Interviewer: A leucine on one strand of the target meets the binder through both its backbone and its side chain. That target is a DJ-1/PfpI domain-containing protein: MYAQRKTTTAPRSRQYGNRPAPARLRFGLIMRKGMDFGELGDMETALRFEGVSLAPISTGEGSLVSGGLTVLATATADDISGGRVQGVVVPGGVSDEAGLVQVKALVNLAKAQGLPVLAFADGVAVAAESFGEAADAPGAAFRDGKVAMLNDRAELTAVVAAI

The starting minibinder has 71 residues: MKKFIVIFHDEPTKKEVSSVLKSFGGRILEDLTLQLYVGFEFETEKDYEYSFAMFKKNGKDVAFIAEILPN

Predicted complex (target, then binder):
Amino acid sequence: MYAQRKTTTAPRSRQYGNRPAPARLRFGLIMRKGMDFGELGDMETALRFEGVSLAPISTGEGSLVSGGLTVLATATADDISGGRVQGVVVPGGVSDEAGLVQVKALVNLAKAQGLPVLAFADGVAVAAESFGEAADAPGAAFRDGKVAMLNDRAELTAVVAAI
Amino acid sequence: MKKFIVIFHDEPTKKEVSSVLKSFGGRILEDLTLQLYVGFEFETEKDYEYSFAMFKKNGKDVAFIAEILPN
Repeated sequence: MYAQRKTTTAPRSRQYGNRPAPARLRFGLIMRKGMDFGELGDMETALRFEGVSLAPISTGEGSLVSGGLTVLATATADDISGGRVQGVVVPGGVSDEAGLVQVKALVNLAKAQGLPVLAFADGVAVAAESFGEAADAPGAAFRDGKVAMLNDRAELTAVVAAI
Repeated sequence: MKKFIVIFHDEPTKKEVSSVLKSFGGRILEDLTLQLYVGFEFETEKDYEYSFAMFKKNGKDVAFIAEILPN
């Protein structure tokens, strides 16, 4: 655990020691109805420590309203096939059958490109179907026909650090 | 005016972001930059697509952009 420290040192110049490094990887966050942006904040923080930033990918709607925000897609399926994202995340959510088809289409595209797919909550079952794997965990990482179960933050960190 | 949060993949300075925003009538409201990311709250009369396109045109690599809904 790192304690988020309130520094008493005035950051009159942010050029020393306090500036985040640019992310080394960009993952597409597949937008789903009912996704919890509070939980995404914790996940984004963990991914950001490993140099991964998230770019929301539309499932055909362009935007999603949640938690007092309208979140706008900044990436597309073309970014998956074009290599501008290096992986995707399937969050938890509530999808009808048409919505699940869209989510799976993006997962299948990432799989076809050999990219890692991280999944959480009921997103695990969705991704597992696309990879033909069995996965029963609060999170899972899929790549090249392999699955790693993610039962806690440390397992997520280890998997992302290896990418 | 509409309000937004933007987070970048790269490390634009506050001055660089402000310059892009001023070109389309926007301004920074709050510097949200922390140890893990460079980000800002801003306002403009323009919509999401215009703002995103302007950052992209000016070589700023947006990771996340959201409109803050009024209460």

Designer: That leucine is the target's L72. Every structure and outcome here is computed rather than measured, so treat each as an informed guess.

Interviewer: Does T33W+V38Q+I65D improve binding?

Designer: No, predicted binding worsens. Binder loop residue T33 rests against target R14, V38 grazes target R19, and I65 pairs backbones with target L72 while covering it. The candidate has no reliable placement; a charge beside that leucine may be costly.

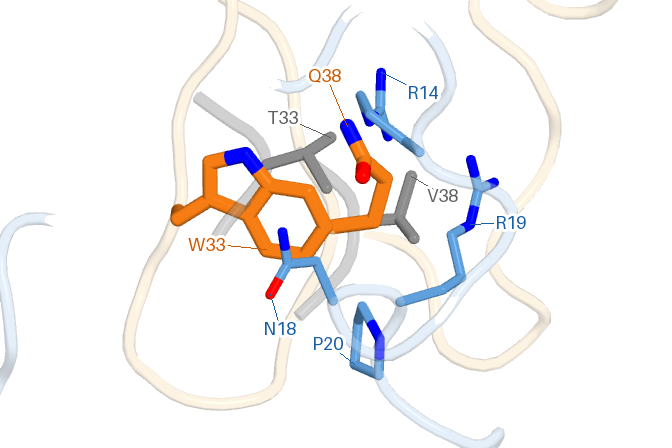
T33W and V38Q are overlaid on the earlier pose near target R14 and R19, with old side chains gray, new ones orange and target residues blue. These views use one predicted model apiece and draw its polar contacts as dashes; the description keeps to bonds found in a majority of the models.

Interviewer: How does H9N+F52Q compare with the starting design?

Designer: It falls far short in predicted affinity. Binder H9, in a loop, hydrogen-bonds to target R26 and S53, while helical F52 leans on target T74. Losing both rings plausibly removes useful packing, and no clear pose emerges.

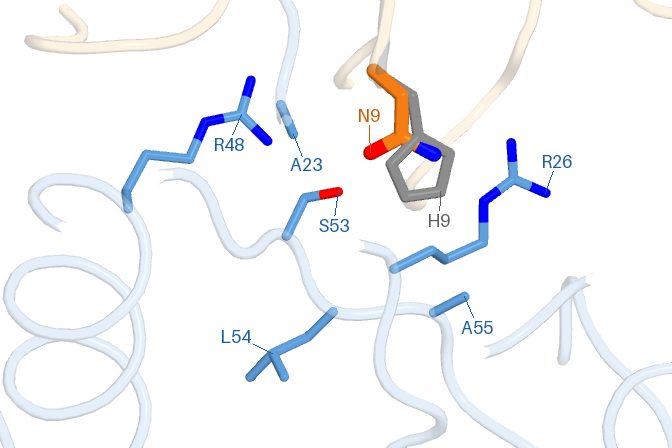
H9N is overlaid on the earlier pose beside target R26 and S53.

Interviewer: Is Y48F+A63L+I68E bad news?

Designer: Yes, modelled binding suffers. Binder Y48 touches target L72, A63 makes a backbone hydrogen bond to target T74, and I68 meets target L69. Glutamate may suit that leucine poorly, but the candidate's placement is uncertain.

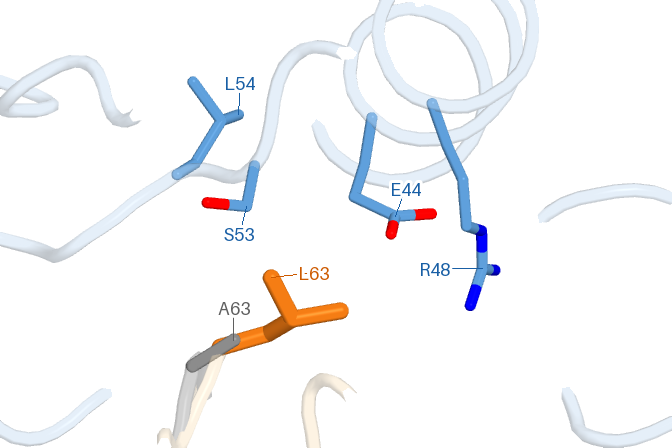
A63L appears with target E44, R48, S53 and L54.

Interviewer: Does F64R+E67W gain or lose affinity?

Designer: It is predicted to lose a great deal. On the binder's fourth strand, F64 contacts target V71 and E67 pairs backbones with target T70. No dependable pose remains, perhaps because arginine brings charge to a nonpolar patch.

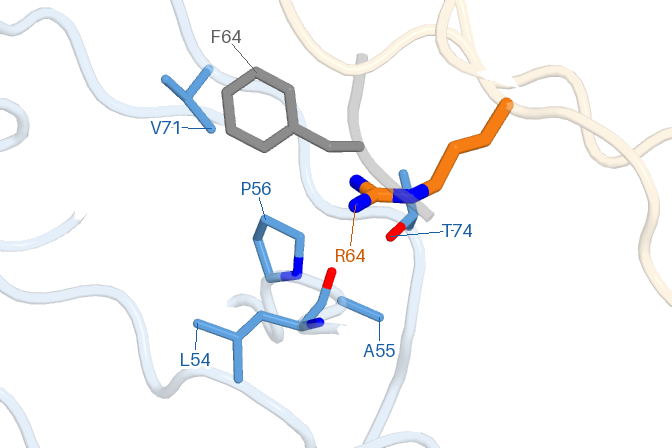
F64R is overlaid on the earlier pose near target P56 and V71.

Interviewer: Should we expect improvement from T13A+Y37Q?

Designer: No, expect a decline. These binder loop residues only brush target R19 and R48, respectively, and the candidate's pose is unresolved, so contacts explain little.

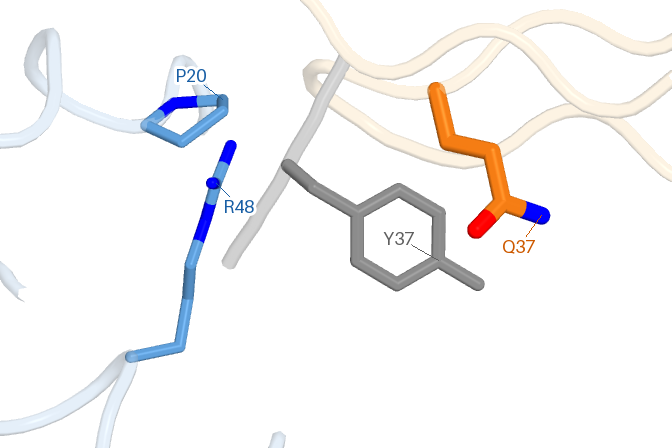
Y37Q is overlaid on the earlier pose near target P20 and R48.

Interviewer: Is D31S+L36D+D61Y positive, negative or null for affinity?

Designer: Most likely negative, by prediction. Binder D31 has no steady partner, but L36 nestles against target T45, R48 and F49, and D61 forms a salt bridge with target R26. Losing either the packing or the charge pair could explain the uncertain pose. The starting sequence remains the working design.

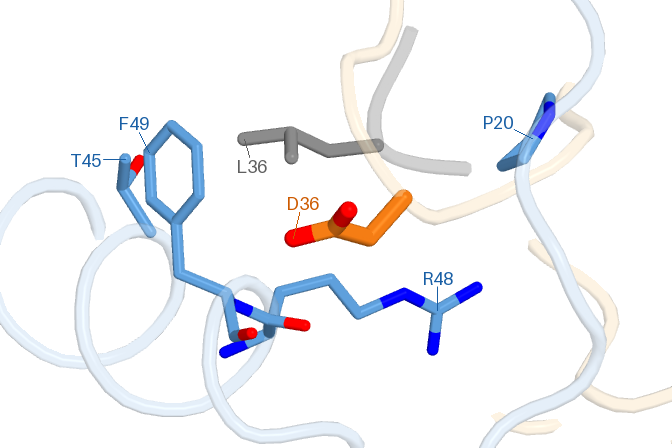
L36D is overlaid on the earlier pose beside target T45, R48 and F49.

Interviewer: Does Y48L+A63M improve binding?

Designer: Yes, predicted binding improves greatly, and this becomes the working design. On the binder's second helix, L48 reaches target T70 as well as L72, while M63 keeps the backbone bond to target T74. The pose shifts: binder Y37 settles against target R48, binder E49 meets target L72, and binder H9 loses its hydrogen bond to target R26. Leucine may fit the strand better, though neither mutation appears alone.

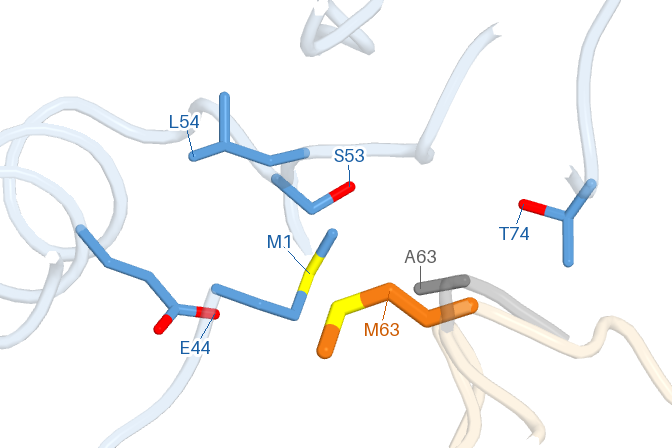
A63M appears with target S53, L54 and T74.

Interviewer: How does L34P+L48A+I68Q compare with the working design?

Designer: Its computed affinity falls far short. Binder L34 only skims target Q4, but L48 covers target T70 and L72, and I68 covers target L69. With no trustworthy pose, thinner hydrophobic packing and a proline-constrained loop are both suspects.

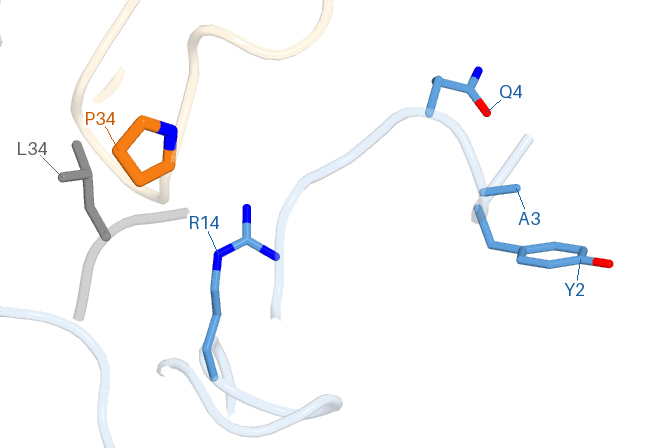
L34P appears with target Y2, Q4 and R14.

Interviewer: Is I7V+I65T bad news for binding?

Designer: Yes, predicted binding suffers badly. Binder strand residues I7 and I65 contact target Y2 and L72, respectively. Both shrink and one turns polar, which may explain why the candidate finds no convincing position.

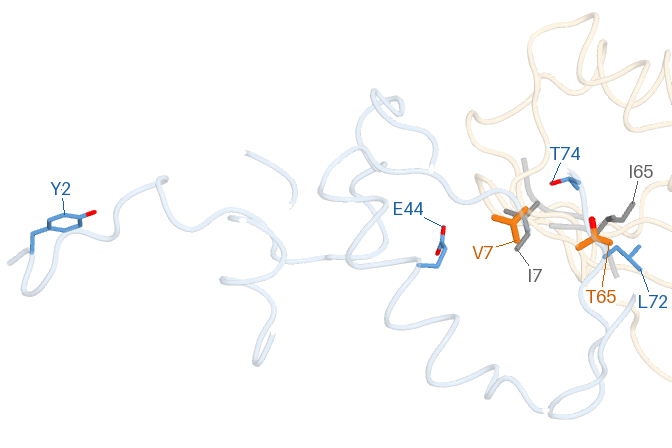
I65T and I7V appear with target Y2, L72 and T74.

Interviewer: Does E11T+M63A+L69N gain or lose affinity?

Designer: It gains predicted affinity, and all three mutations carry forward. Binder E11 only rests on target R19; T11 makes a backbone hydrogen bond there and lies along target P20, A21 and P22. Binder N69 keeps its contacts with target G68 and L69 and adds a hydrogen bond to target T70, while A63 retains the bond to target T74. As the pose shifts, binder H9 pairs backbones with target A23, and binder V38 replaces L36 against target P20. The added hydrogen bonds plausibly help.

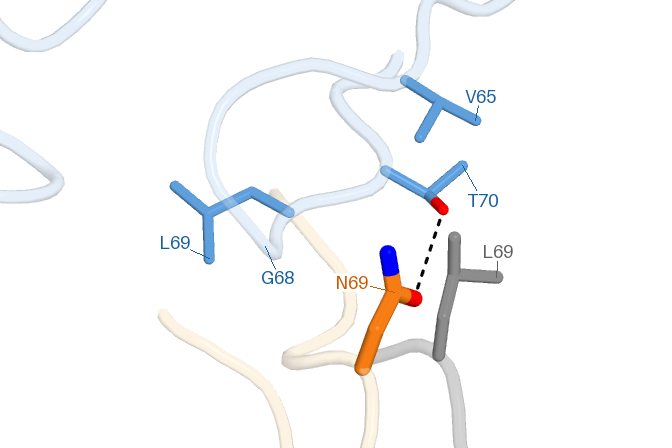
L69N appears with target G68, L69 and T70.

Interviewer: Should we expect L32A+L34T+L36H to help?

Designer: Yes, improvement is expected, and this becomes the working design. Binder position 32 still lacks a steady partner, 34 still grazes target P20, and H36, like leucine, contacts target R48 and F49. The benefit may be indirect: binder H9 gains packing and another hydrogen bond at target A23, and binder F64 reaches target P56.

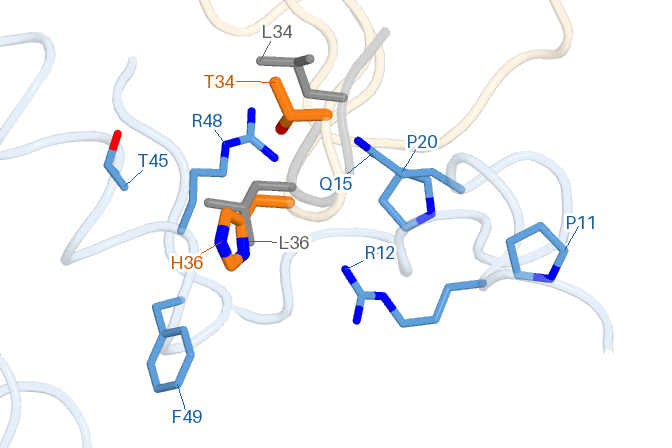
L36H and L34T appear with target P20, R48 and F49.

Interviewer: How would you rate H36L+F52Y+E67L for affinity?

Designer: Most likely null, by prediction, so the working design stays. Binder L36 adds contact with target T45, Y52 hydrogen-bonds to target T74's backbone, and L67 leans on target T70 while keeping their backbone pairing. Binder H9 gains target A55, but loosens at target A23, and F64 leaves target P56. Gains and losses may cancel.

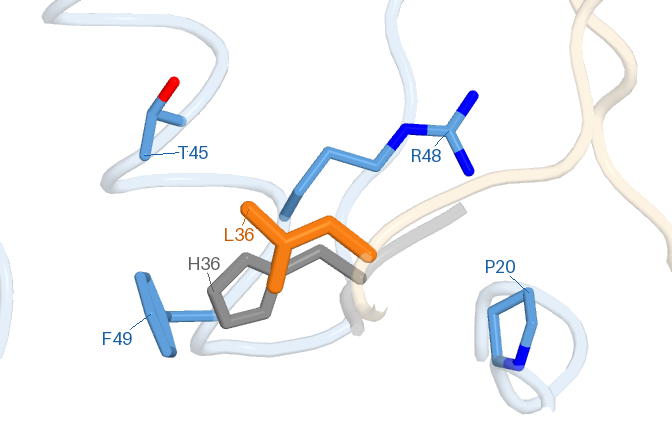
H36L appears with target T45, R48 and F49.

Interviewer: Does F8D+H9I+F52E improve binding?

Designer: No, predicted binding is far worse. Binder F8 makes a backbone hydrogen bond to target R48, H9 engages target A23, R26 and S53, and F52 covers target L72 and T74. Replacing three rings, two with acids, probably undermines the fit, leaving no reliable pose.

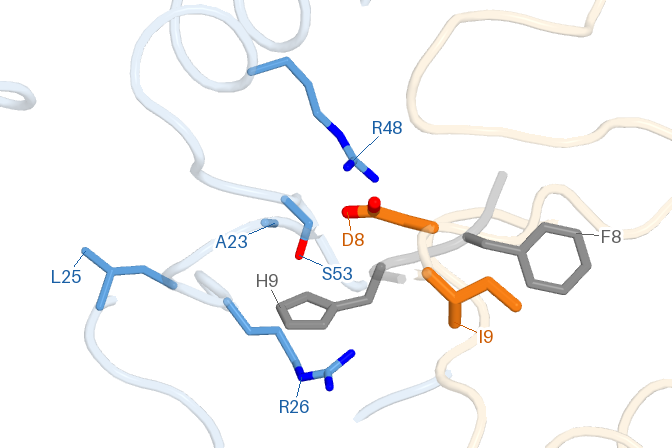
H9I and F8D are overlaid on the earlier pose near target A23, R26, R48 and S53.

Interviewer: How does H9F+T11N compare with the working design?

Designer: It falls short in modelled affinity. Binder F9 touches target R26, S53 and A55 but lacks histidine's hydrogen bonds. N11 trades threonine's contacts along target R19 to P22 for a bond to P20's backbone, and binder F8 loses its bond to target R48. Nonpolar contact apparently cannot make up the difference.

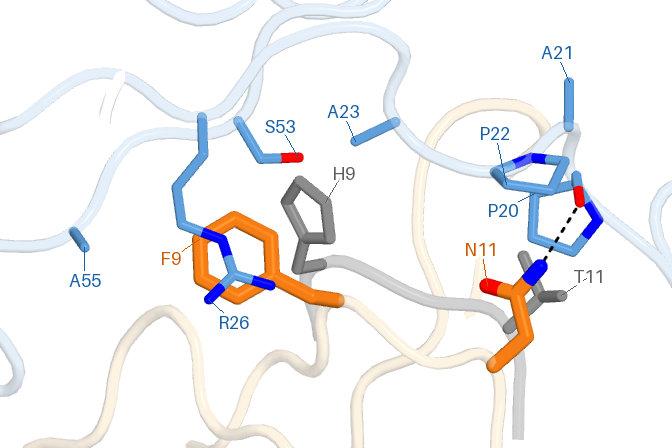
H9F and T11N appear with target P20, A23, R26 and S53.

Interviewer: Is T34E+H36I+E67P bad news?

Designer: Yes, computed binding suffers severely. Binder T34 grazes target P20, H36 meets target R48 and F49, and E67 pairs with target T70. Proline lacks an amide hydrogen and could disrupt that strand pairing, though no clear pose confirms it.

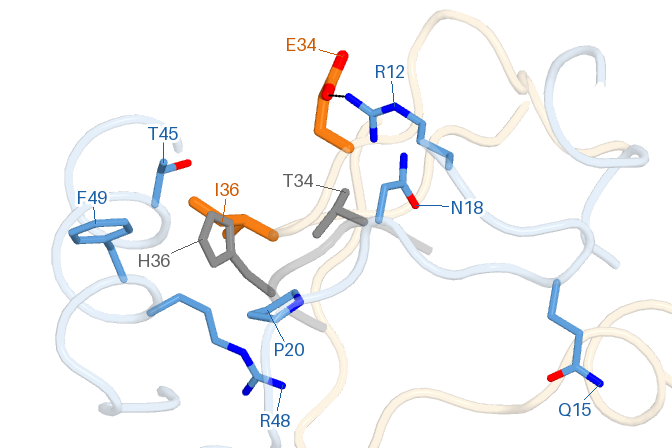
H36I and T34E appear with target P20, R48 and F49.

Interviewer: Does L48I+V62Q+I68Q gain or lose affinity?

Designer: It loses heavily in prediction. Binder V62 only skims target R26 and T74, whereas L48 sits against target T70 and L72, and I68 against target L69. The new placement is uncertain; altered branching at 48 or polarity at 68 may spoil that packing.

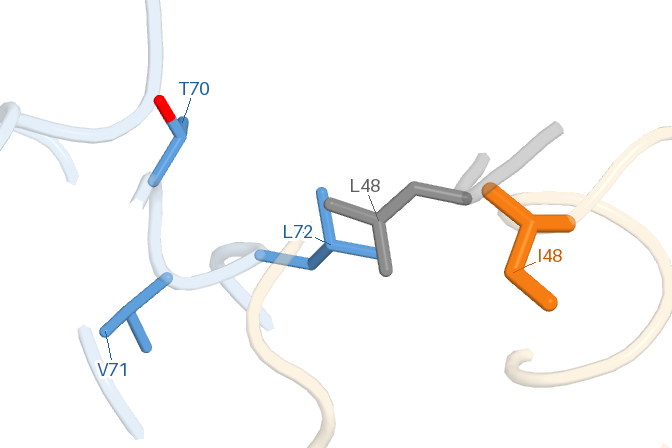
L48I appears with target T70, V71 and L72.

Interviewer: Should we expect improvement from Q35S+F52L+I65M?

Designer: No, expect a decline. Binder position 35 still brushes target P20, and L52 still touches target L72 and T74. M65 keeps its backbone pairing with target L72 but loses the side-chain packing, and binder H9 loosens at target A23. Flexible methionine may fit less snugly than isoleucine.

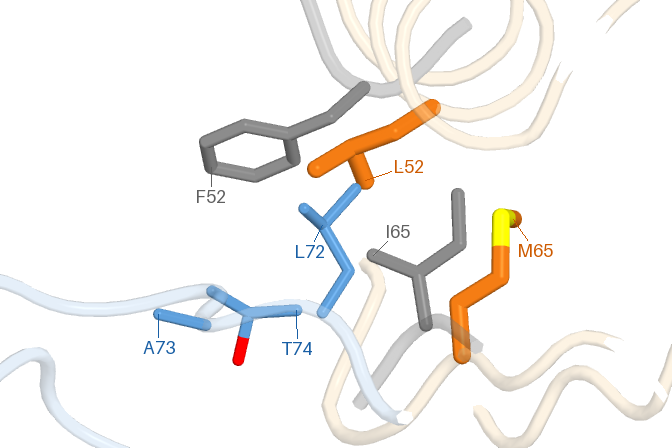
I65M and F52L appear with target L72, A73 and T74.

Interviewer: Which design is best overall?

Designer: The one carrying E11T+L32A+L34T+L36H+Y48L+L69N, predicted to bind far better than the start, with a confidently modelled interface: MKKFIVIFHDTPTKKEVSSVLKSFGGRILEDATTQHYVGFEFETEKDLEYSFAMFKKNGKDVAFIAEINPN

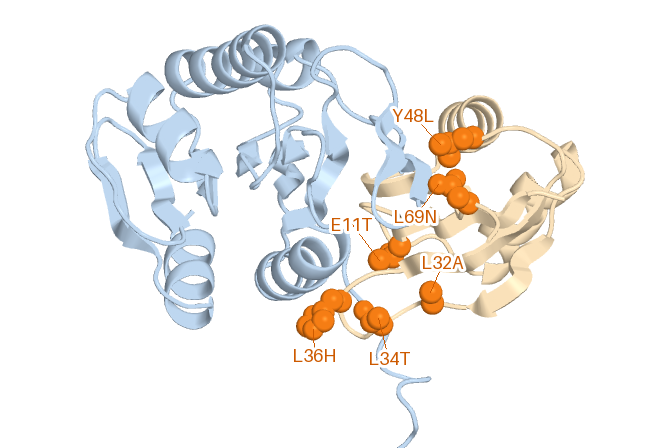
The final complex shows the target in pale blue and the binder in pale orange, with side chains that differ from the start as orange spheres.

Interviewer: What does this target want from a binder?

Designer: The predictions favor backbone pairing from binder positions 65, 67 and 69 to target L72, T70 and G68, surrounded by the binder's hydrophobic L48, F52, F64, I65 and I68. They also favor hydrogen bonds from binder H9, T11 and N69, and an acid at 61 facing target R26. Binder position 36 accommodates histidine or leucine against target R48 and F49.

Because mutations come in groups, individual preferences remain inferences. Still, the predictions argue against charged or polar replacements at those hydrophobic positions, proline in the pairing strand, and purely nonpolar side chains at binder position 9.